The target was the phosphocarrier protein HPr from Collinsella: MYSKTTTIVNASGLHARPAAVFAKQAGAYESKVTIRNITKASSALDATSMLSIMMLAAKQGDEVEIAAEGADEEKAVDELVQLLEDGCGE

The starting antibody Fv, with each chain numbered sequentially, was: VH: QVQLVQSGPEVKKPGASVKVSCKASGYTITEFDLSWVRQAPGQGLEWLGWILRNGRGANYAQKFQGRVTMTTDTSTSTASMELRSLRSDDTAVYYCARDTLSLLFYDDDDDDDDYPPWGQGTLVTVSS VL: DIQMTQSPVSLSASVGDRVTITCRASQSIDDFLNWYQQKPGRAPKLLIYYASNLQTGGPSRFSGRGSETEFSLTISSLQPEDFATYYCQQMEETPWTFGQGTKLEIK

The two are predicted to dock like this:
Amino acid sequence: MYSKTTTIVNASGLHARPAAVFAKQAGAYESKVTIRNITKASSALDATSMLSIMMLAAKQGDEVEIAAEGADEEKAVDELVQLLEDGCGE
Amino acid sequence: QVQLVQSGPEVKKPGASVKVSCKASGYTITEFDLSWVRQAPGQGLEWLGWILRNGRGANYAQKFQGRVTMTTDTSTSTASMELRSLRSDDTAVYYCARDTLSLLFYDDDDDDDDYPPWGQGTLVTVSS
Amino acid sequence: DIQMTQSPVSLSASVGDRVTITCRASQSIDDFLNWYQQKPGRAPKLLIYYASNLQTGGPSRFSGRGSETEFSLTISSLQPEDFATYYCQQMEETPWTFGQGTKLEIK
Repeated sequence: MYSKTTTIVNASGLHARPAAVFAKQAGAYESKVTIRNITKASSALDATSMLSIMMLAAKQGDEVEIAAEGADEEKAVDELVQLLEDGCGE
Repeated sequence: QVQLVQSGPEVKKPGASVKVSCKASGYTITEFDLSWVRQAPGQGLEWLGWILRNGRGANYAQKFQGRVTMTTDTSTSTASMELRSLRSDDTAVYYCARDTLSLLFYDDDDDDDDYPPWGQGTLVTVSS
Repeated sequence: DIQMTQSPVSLSASVGDRVTITCRASQSIDDFLNWYQQKPGRAPKLLIYYASNLQTGGPSRFSGRGSETEFSLTISSLQPEDFATYYCQQMEETPWTFGQGTKLEIK
């Protein structure tokens, strides 16, 4: 298992469009990827589900944790954290 | 090929509970997230909530928070919605439907033919 | 909650007419809007997803367009089987909300 935290930068948080971008990329890895909202004390949810990501209710400035377990776990987490820090294309 | 088949109509008294089931066939219930929507006679559509495909989370519209529970049973490929403390204005047809948000990933080569029709609907009548 | 306002509430038209139904969101929903067709006694059927994508198997006379707050559904040449009620639905922010519906009657 490998994990990192980062801060949500999107002005409207992880609403539908950034959630879709993140979920699509999270699904491209062999590892099982989860995400949780640390600021709101959420449980870890399946990062490949857009509805799970929207359930986080992650707003700008919230801290989230990305975790993965599998053969590509470090690549998955590092790239997904970078995607979040880039604003998921916004 | 893929279908969502709902349980039969229900007649209930105010204060009772109702459980509506939705069975997936031609695929497993764990392949997409599921929404529940209702329609009162002669009225428009109202979303009640969704349940995640793995059964580990649900989001309910604030209006139903505290009165609704959504579950899945992967062994029978069945989702259920229970509405408690029924009132006469809960009289409606209740539908289960595959969430459409995942269609964002579609292209012409993908499985959009697998998007099932909504469930046929379950009439719940609440009267004394 | 995001309010979706459809217009007109109802309309009558003849076979072969071009018909346009509109849907306005109370705030930007980007392109996260579906259109549904519902015939009497039946469940709603997805026609258009993400504002402009025709669901597979849908008739090509249906098209959608718009973004942000203003959306439309157009039927280019109305057919007798298009008699139905049409609903828009937003998916930008929970709760998912629907427009009030537009009942289309064929003269």

Nothing was assayed; all structures and effects on binding are model predictions.

With heavy Asp33Tyr and Phe105His, predicted association with the target deteriorated sharply. Asp33 had hydrogen-bonded to the target's Ser49 and touched Leu51, while Phe105 lay against target Ala20, Ala23, Lys24 and Met50. The variant could not be placed reliably. Polar histidine may have suited that largely nonpolar patch poorly, though the bulky tyrosine could also have been responsible.

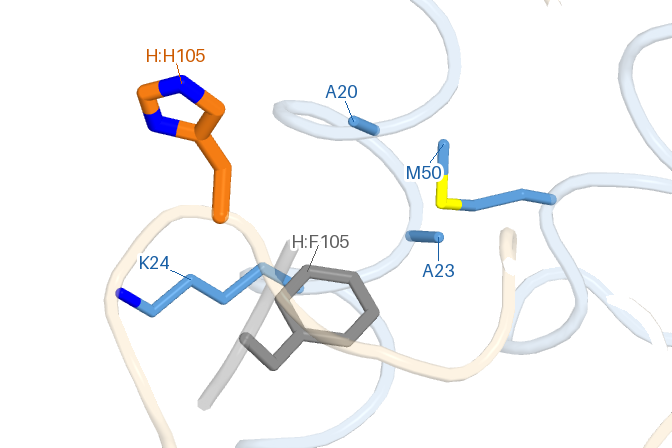
Heavy Phe105His, overlaid on the parent's pose, by target Ala20, Ala23, Lys24 and Met50, with the old side chain gray, the new orange and the target blue. Here and below, any dashes link polar atoms that lie close in one sampled model; the text counts only contacts that most of the models share.

Basically, heavy Ala58Arg with light Asp30Ser pushed predicted binding downward. Ala58 had only grazed the target's Met55, but Asp30 had formed a salt bridge with target Arg17. No dependable pose emerged. Serine cannot supply that negative charge, which was a plausible cost.

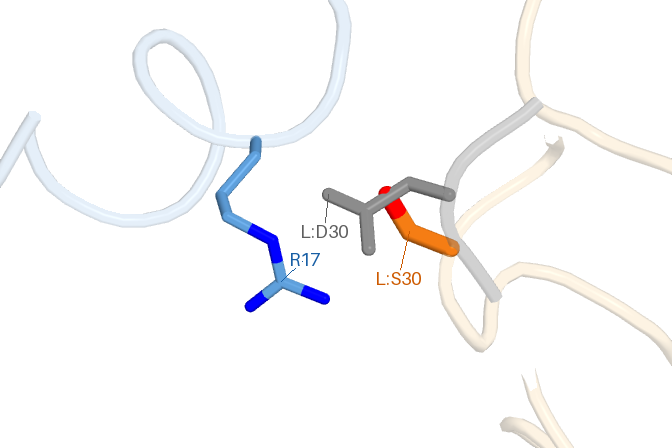
Light Asp30Ser beside target Arg17.

With light Glu92Ser and Glu93Tyr, modelled binding improved. Ser92 kept the hydrogen bond to target His15 and added a backbone-to-backbone bond with Ala16. Glu93 had made no lasting contact, whereas Tyr93 packed against target Ser12 and His15 and hydrogen-bonded to Ser12. Light Asp30 also settled against Arg17. A small residue beside an aromatic one apparently fitted this target loop well, and the variant became the parent.

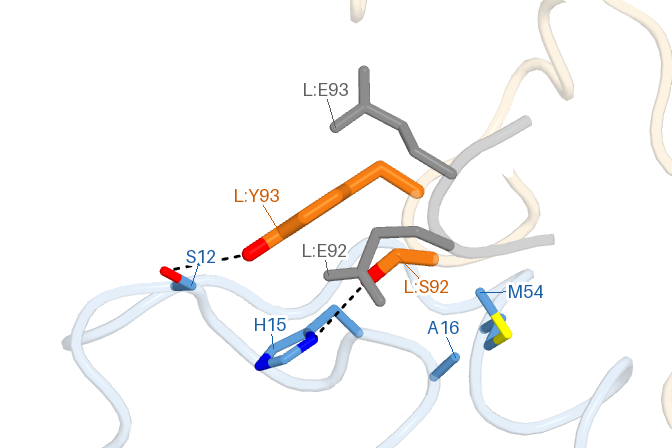
Light Glu92Ser and Glu93Tyr near target Ser12, His15, Ala16 and Met54.

Given light Phe32Ile and Ser92Val, the binder plausibly bound much worse in the model. Phe32 had covered target Ala16 and Arg17, right beside Ser92's hydrogen bonds. The new pose was uncertain, but isoleucine lacks the flat ring, and branched valine may have crowded the close backbone approach.

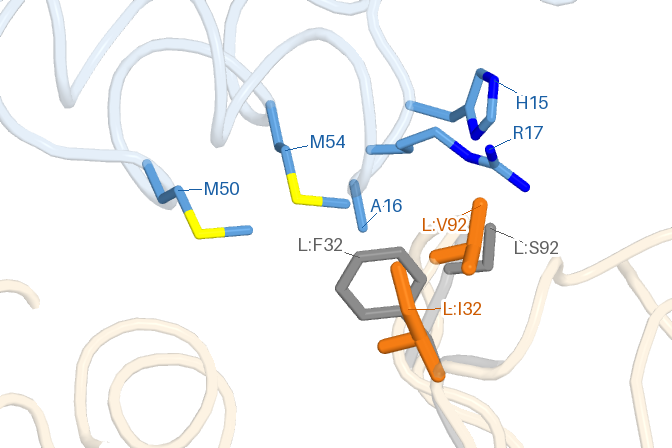
Light Ser92Val and Phe32Ile, overlaid on the parent's pose, near target His15, Ala16 and Arg17.

Light Met91Leu with Tyr93Thr raised a flag for a possible large loss of predicted affinity. Met91 had only brushed target Ala16 and Met54, so the more obvious sacrifice was Tyr93's ring against Ser12 and His15. Threonine keeps a hydroxyl but has far less reach. Without a trustworthy pose, that explanation remained tentative.

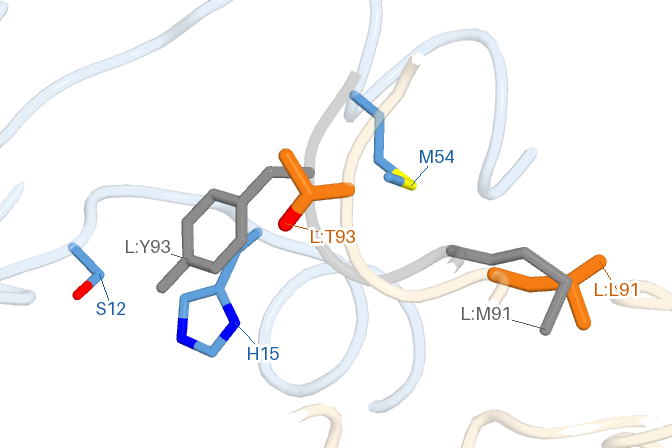
Light Tyr93Thr and Met91Leu near target Ser12, His15 and Met54.

The light Ser92Val and Tyr93Ser variant was expected to be far less able to bind. It replaced both residues gripping the target around His15, and its position was unresolved. Valine cannot hydrogen-bond through its side chain, and serine offers little of tyrosine's packing surface.

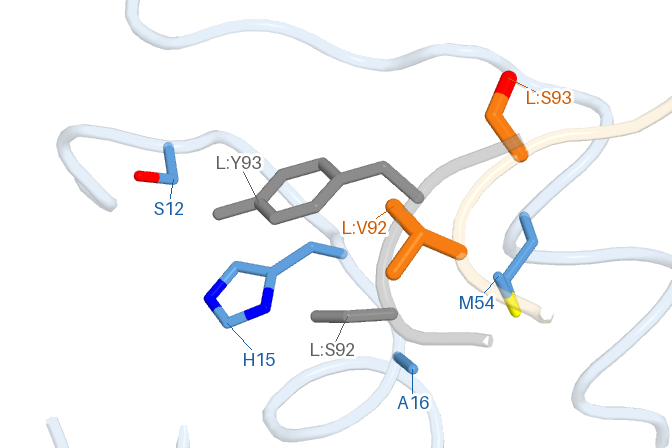
Light Tyr93Ser and Ser92Val near target Ser12, His15 and Ala16.

With light Asp30Ala and Tyr93Pro, computed association seemed to deteriorate badly, leaving no reliable pose. Alanine removed an acid lying near the target's Glu90, but also the salt bridge to Arg17. Proline gave up the aromatic ring and may have distorted the backbone beside light Ser92.

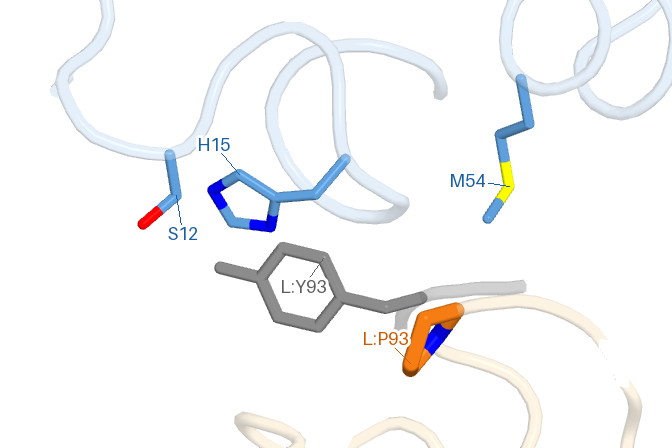
Light Tyr93Pro near target Ser12, His15 and Met54.

Heavy Phe105Val plus light Ser92Ile drove predicted binding steeply downward, and the model could not settle on an arrangement. Valine, though hydrophobic, was probably too short to span target Ala20, Ala23, Lys24 and Met50. Isoleucine again put a branched side chain where the binder's backbone met Ala16.

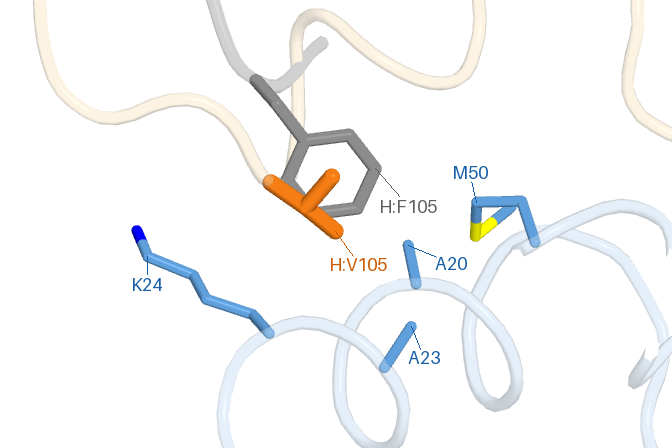
Heavy Phe105Val facing target Ala20, Ala23, Lys24 and Met50.

With heavy Trp50Leu and Gly57His, predicted binding improved. Tryptophan had touched target Leu51 and Met55, and leucine kept only Leu51, while heavy Asp99 lost its contact there. However, His57 reached target Leu45, which glycine had left untouched. The added surface or the slimmer residue at 50 may have helped, and both were carried into the new parent.

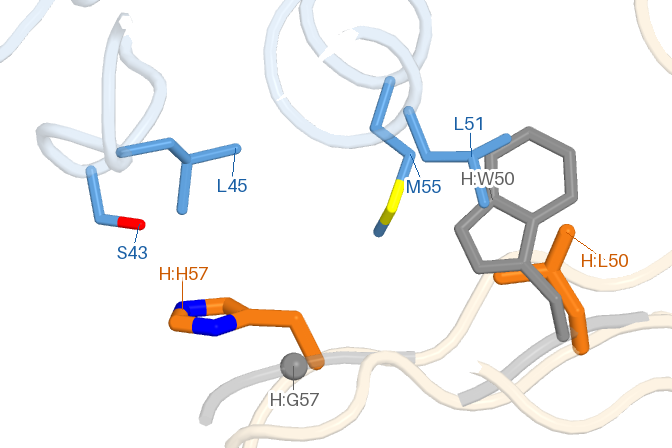
Heavy Trp50Leu and Gly57His near target Ser43, Leu45, Leu51 and Met55.

Heavy Phe105Tyr with light Ser92Glu plausibly made binding much worse, going by the prediction. Tyr105 kept target Met50 but traded Ala23 and Lys24 for Ala20, and light Asp30 stopped packing against Arg17. Yet Glu92 retained the Ala16 backbone bond, packed against His15 and Ala16, and hydrogen-bonded to His15 and the Arg17 backbone. The displaced ring may have mattered, but the contacts did not readily explain so large a drop.

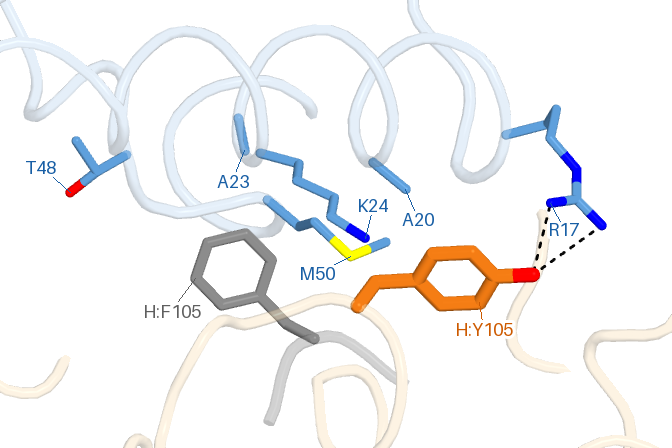
Heavy Phe105Tyr near target Ala20, Ala23, Lys24 and Met50.

The flag on heavy Leu52Asp with light Asp30His was a possible major loss of computed affinity. Leu52 had rested on target Leu51, Ser52 and Met55, a greasy spot where burying a carboxylate would probably be costly. Histidine, meanwhile, could not replace the charge pairing with Arg17. No convincing pose was found.

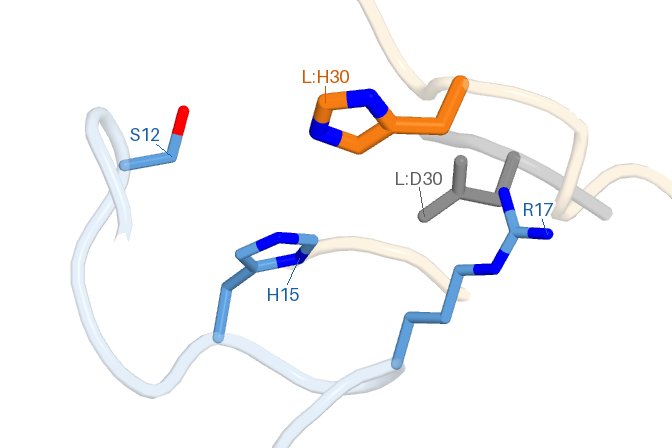
Light Asp30His near target Ser12, His15 and Arg17.

The heavy Tyr106Asp and light Thr94Ile variant was predicted to be better able to bind. Neither residue at heavy 106 made steady contact with the target. Thr94 had scarcely reached target Met54, whereas Ile94 packed against both Met54 and Met55. Extra hydrocarbon against the methionines was the likelier explanation, although it was not tested alone. This variant became the parent.

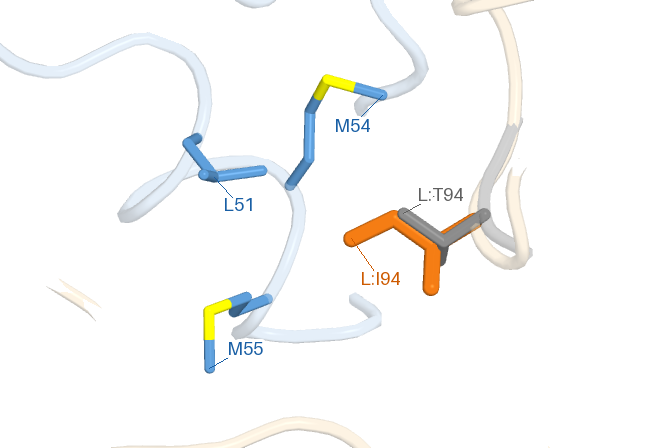
Light Thr94Ile beside target Leu51, Met54 and Met55.

With heavy Leu52Tyr and light Asp30Ser, modelled association deteriorated greatly. Tyr52 touched target Ser49 in place of Leu51, Ser52 and Met55. Ser30 still hydrogen-bonded to Arg17, but the salt bridge and packing were gone. Both the hydrophobic contact and the charge pair had thus been given up.

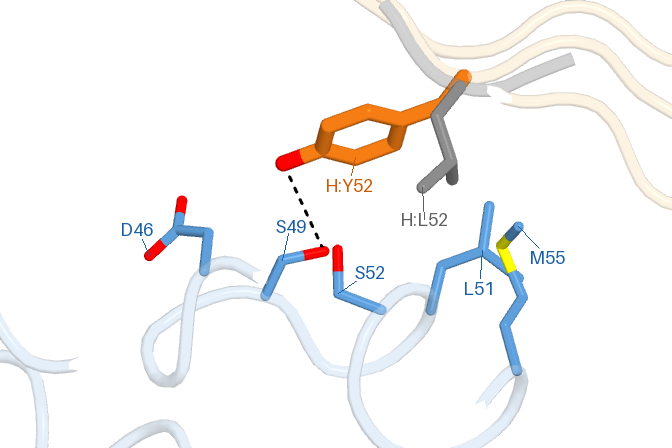
Heavy Leu52Tyr near target Ser49, Leu51, Ser52 and Met55.

Heavy Leu52Tyr with light Ser92Gly pushed predicted binding downward. Here Tyr52 stayed on target Leu51 and Met55 and hydrogen-bonded to Ser52, while Gly92 preserved the backbone bond to Ala16. The contacts showed no obvious defect, so tyrosine's bulk or glycine's flexibility could only be suspected.

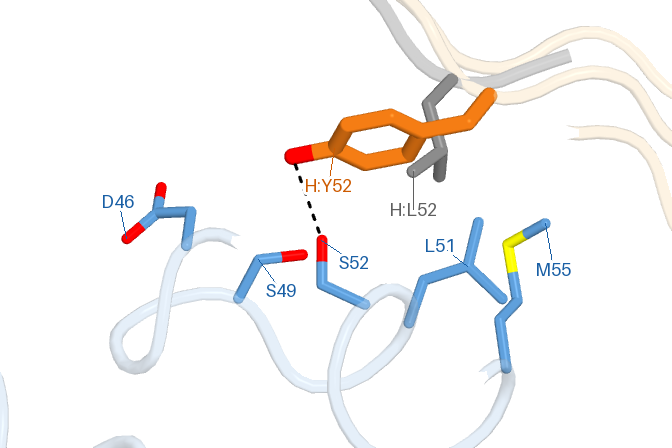
Heavy Leu52Tyr with target Asp46, Ser49, Leu51, Ser52 and Met55.

With heavy Leu50Trp and His57Gly, which restored the starting residues, computed binding weakened substantially. In this parent Leu50 touched both target Leu51 and Met55, and tryptophan did the same. Glycine, however, lost Leu45. That pointed toward His57 as useful, although the paired reversal could not exclude a better fit by leucine.

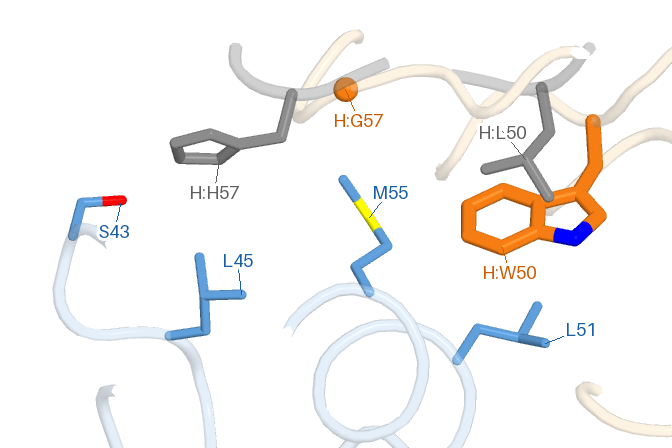
Heavy Leu50Trp and His57Gly near target Ser43, Leu45, Leu51 and Met55.

The best design carried heavy Trp50Leu, Gly57His and Tyr106Asp with light Glu92Ser, Glu93Tyr and Thr94Ile. It had a confidently modelled interface and was predicted to bind far better than the start.

Its sequence was: VH: QVQLVQSGPEVKKPGASVKVSCKASGYTITEFDLSWVRQAPGQGLEWLGLILRNGRHANYAQKFQGRVTMTTDTSTSTASMELRSLRSDDTAVYYCARDTLSLLFDDDDDDDDDYPPWGQGTLVTVSS VL: DIQMTQSPVSLSASVGDRVTITCRASQSIDDFLNWYQQKPGRAPKLLIYYASNLQTGGPSRFSGRGSETEFSLTISSLQPEDFATYYCQQMSYIPWTFGQGTKLEIK

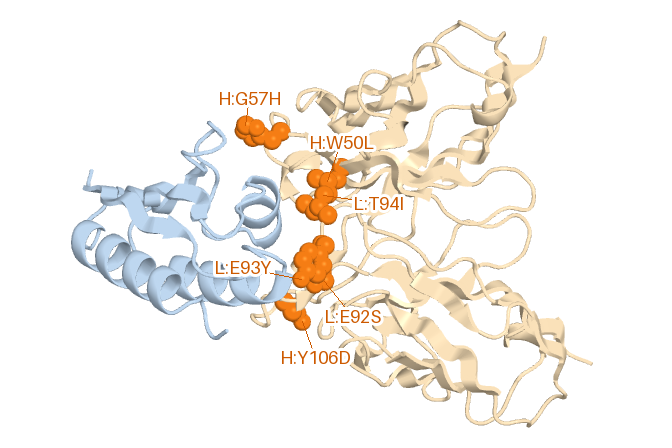
The final complex, with the target pale blue, the binder pale orange and side chains differing from the start as orange spheres.

Overall, the predictions favored hydrophobic coverage of the target's Met50, Leu51, Met54 and Met55, supplied by heavy Leu50, Leu52, Leu101 and Leu104 and light Ile94 and Trp96. Around that core, they favored heavy His57 reaching Leu45 and heavy Phe105 lying across Ala23, Lys24 and Met50. On the light chain, they favored an acid at 30 for Arg17, phenylalanine at 32 over Ala16 and Arg17, serine at 92 for the backbone approach to Ala16, and tyrosine at 93 against Ser12 and His15.

The changes to avoid were removing the light 30 acid, shrinking light 93, putting branched residues at light 92, placing charge or a large ring at heavy 52, and making heavy 105 smaller or more polar. Because substitutions always came in pairs, these preferences remained inferences, firmest where several variants agreed.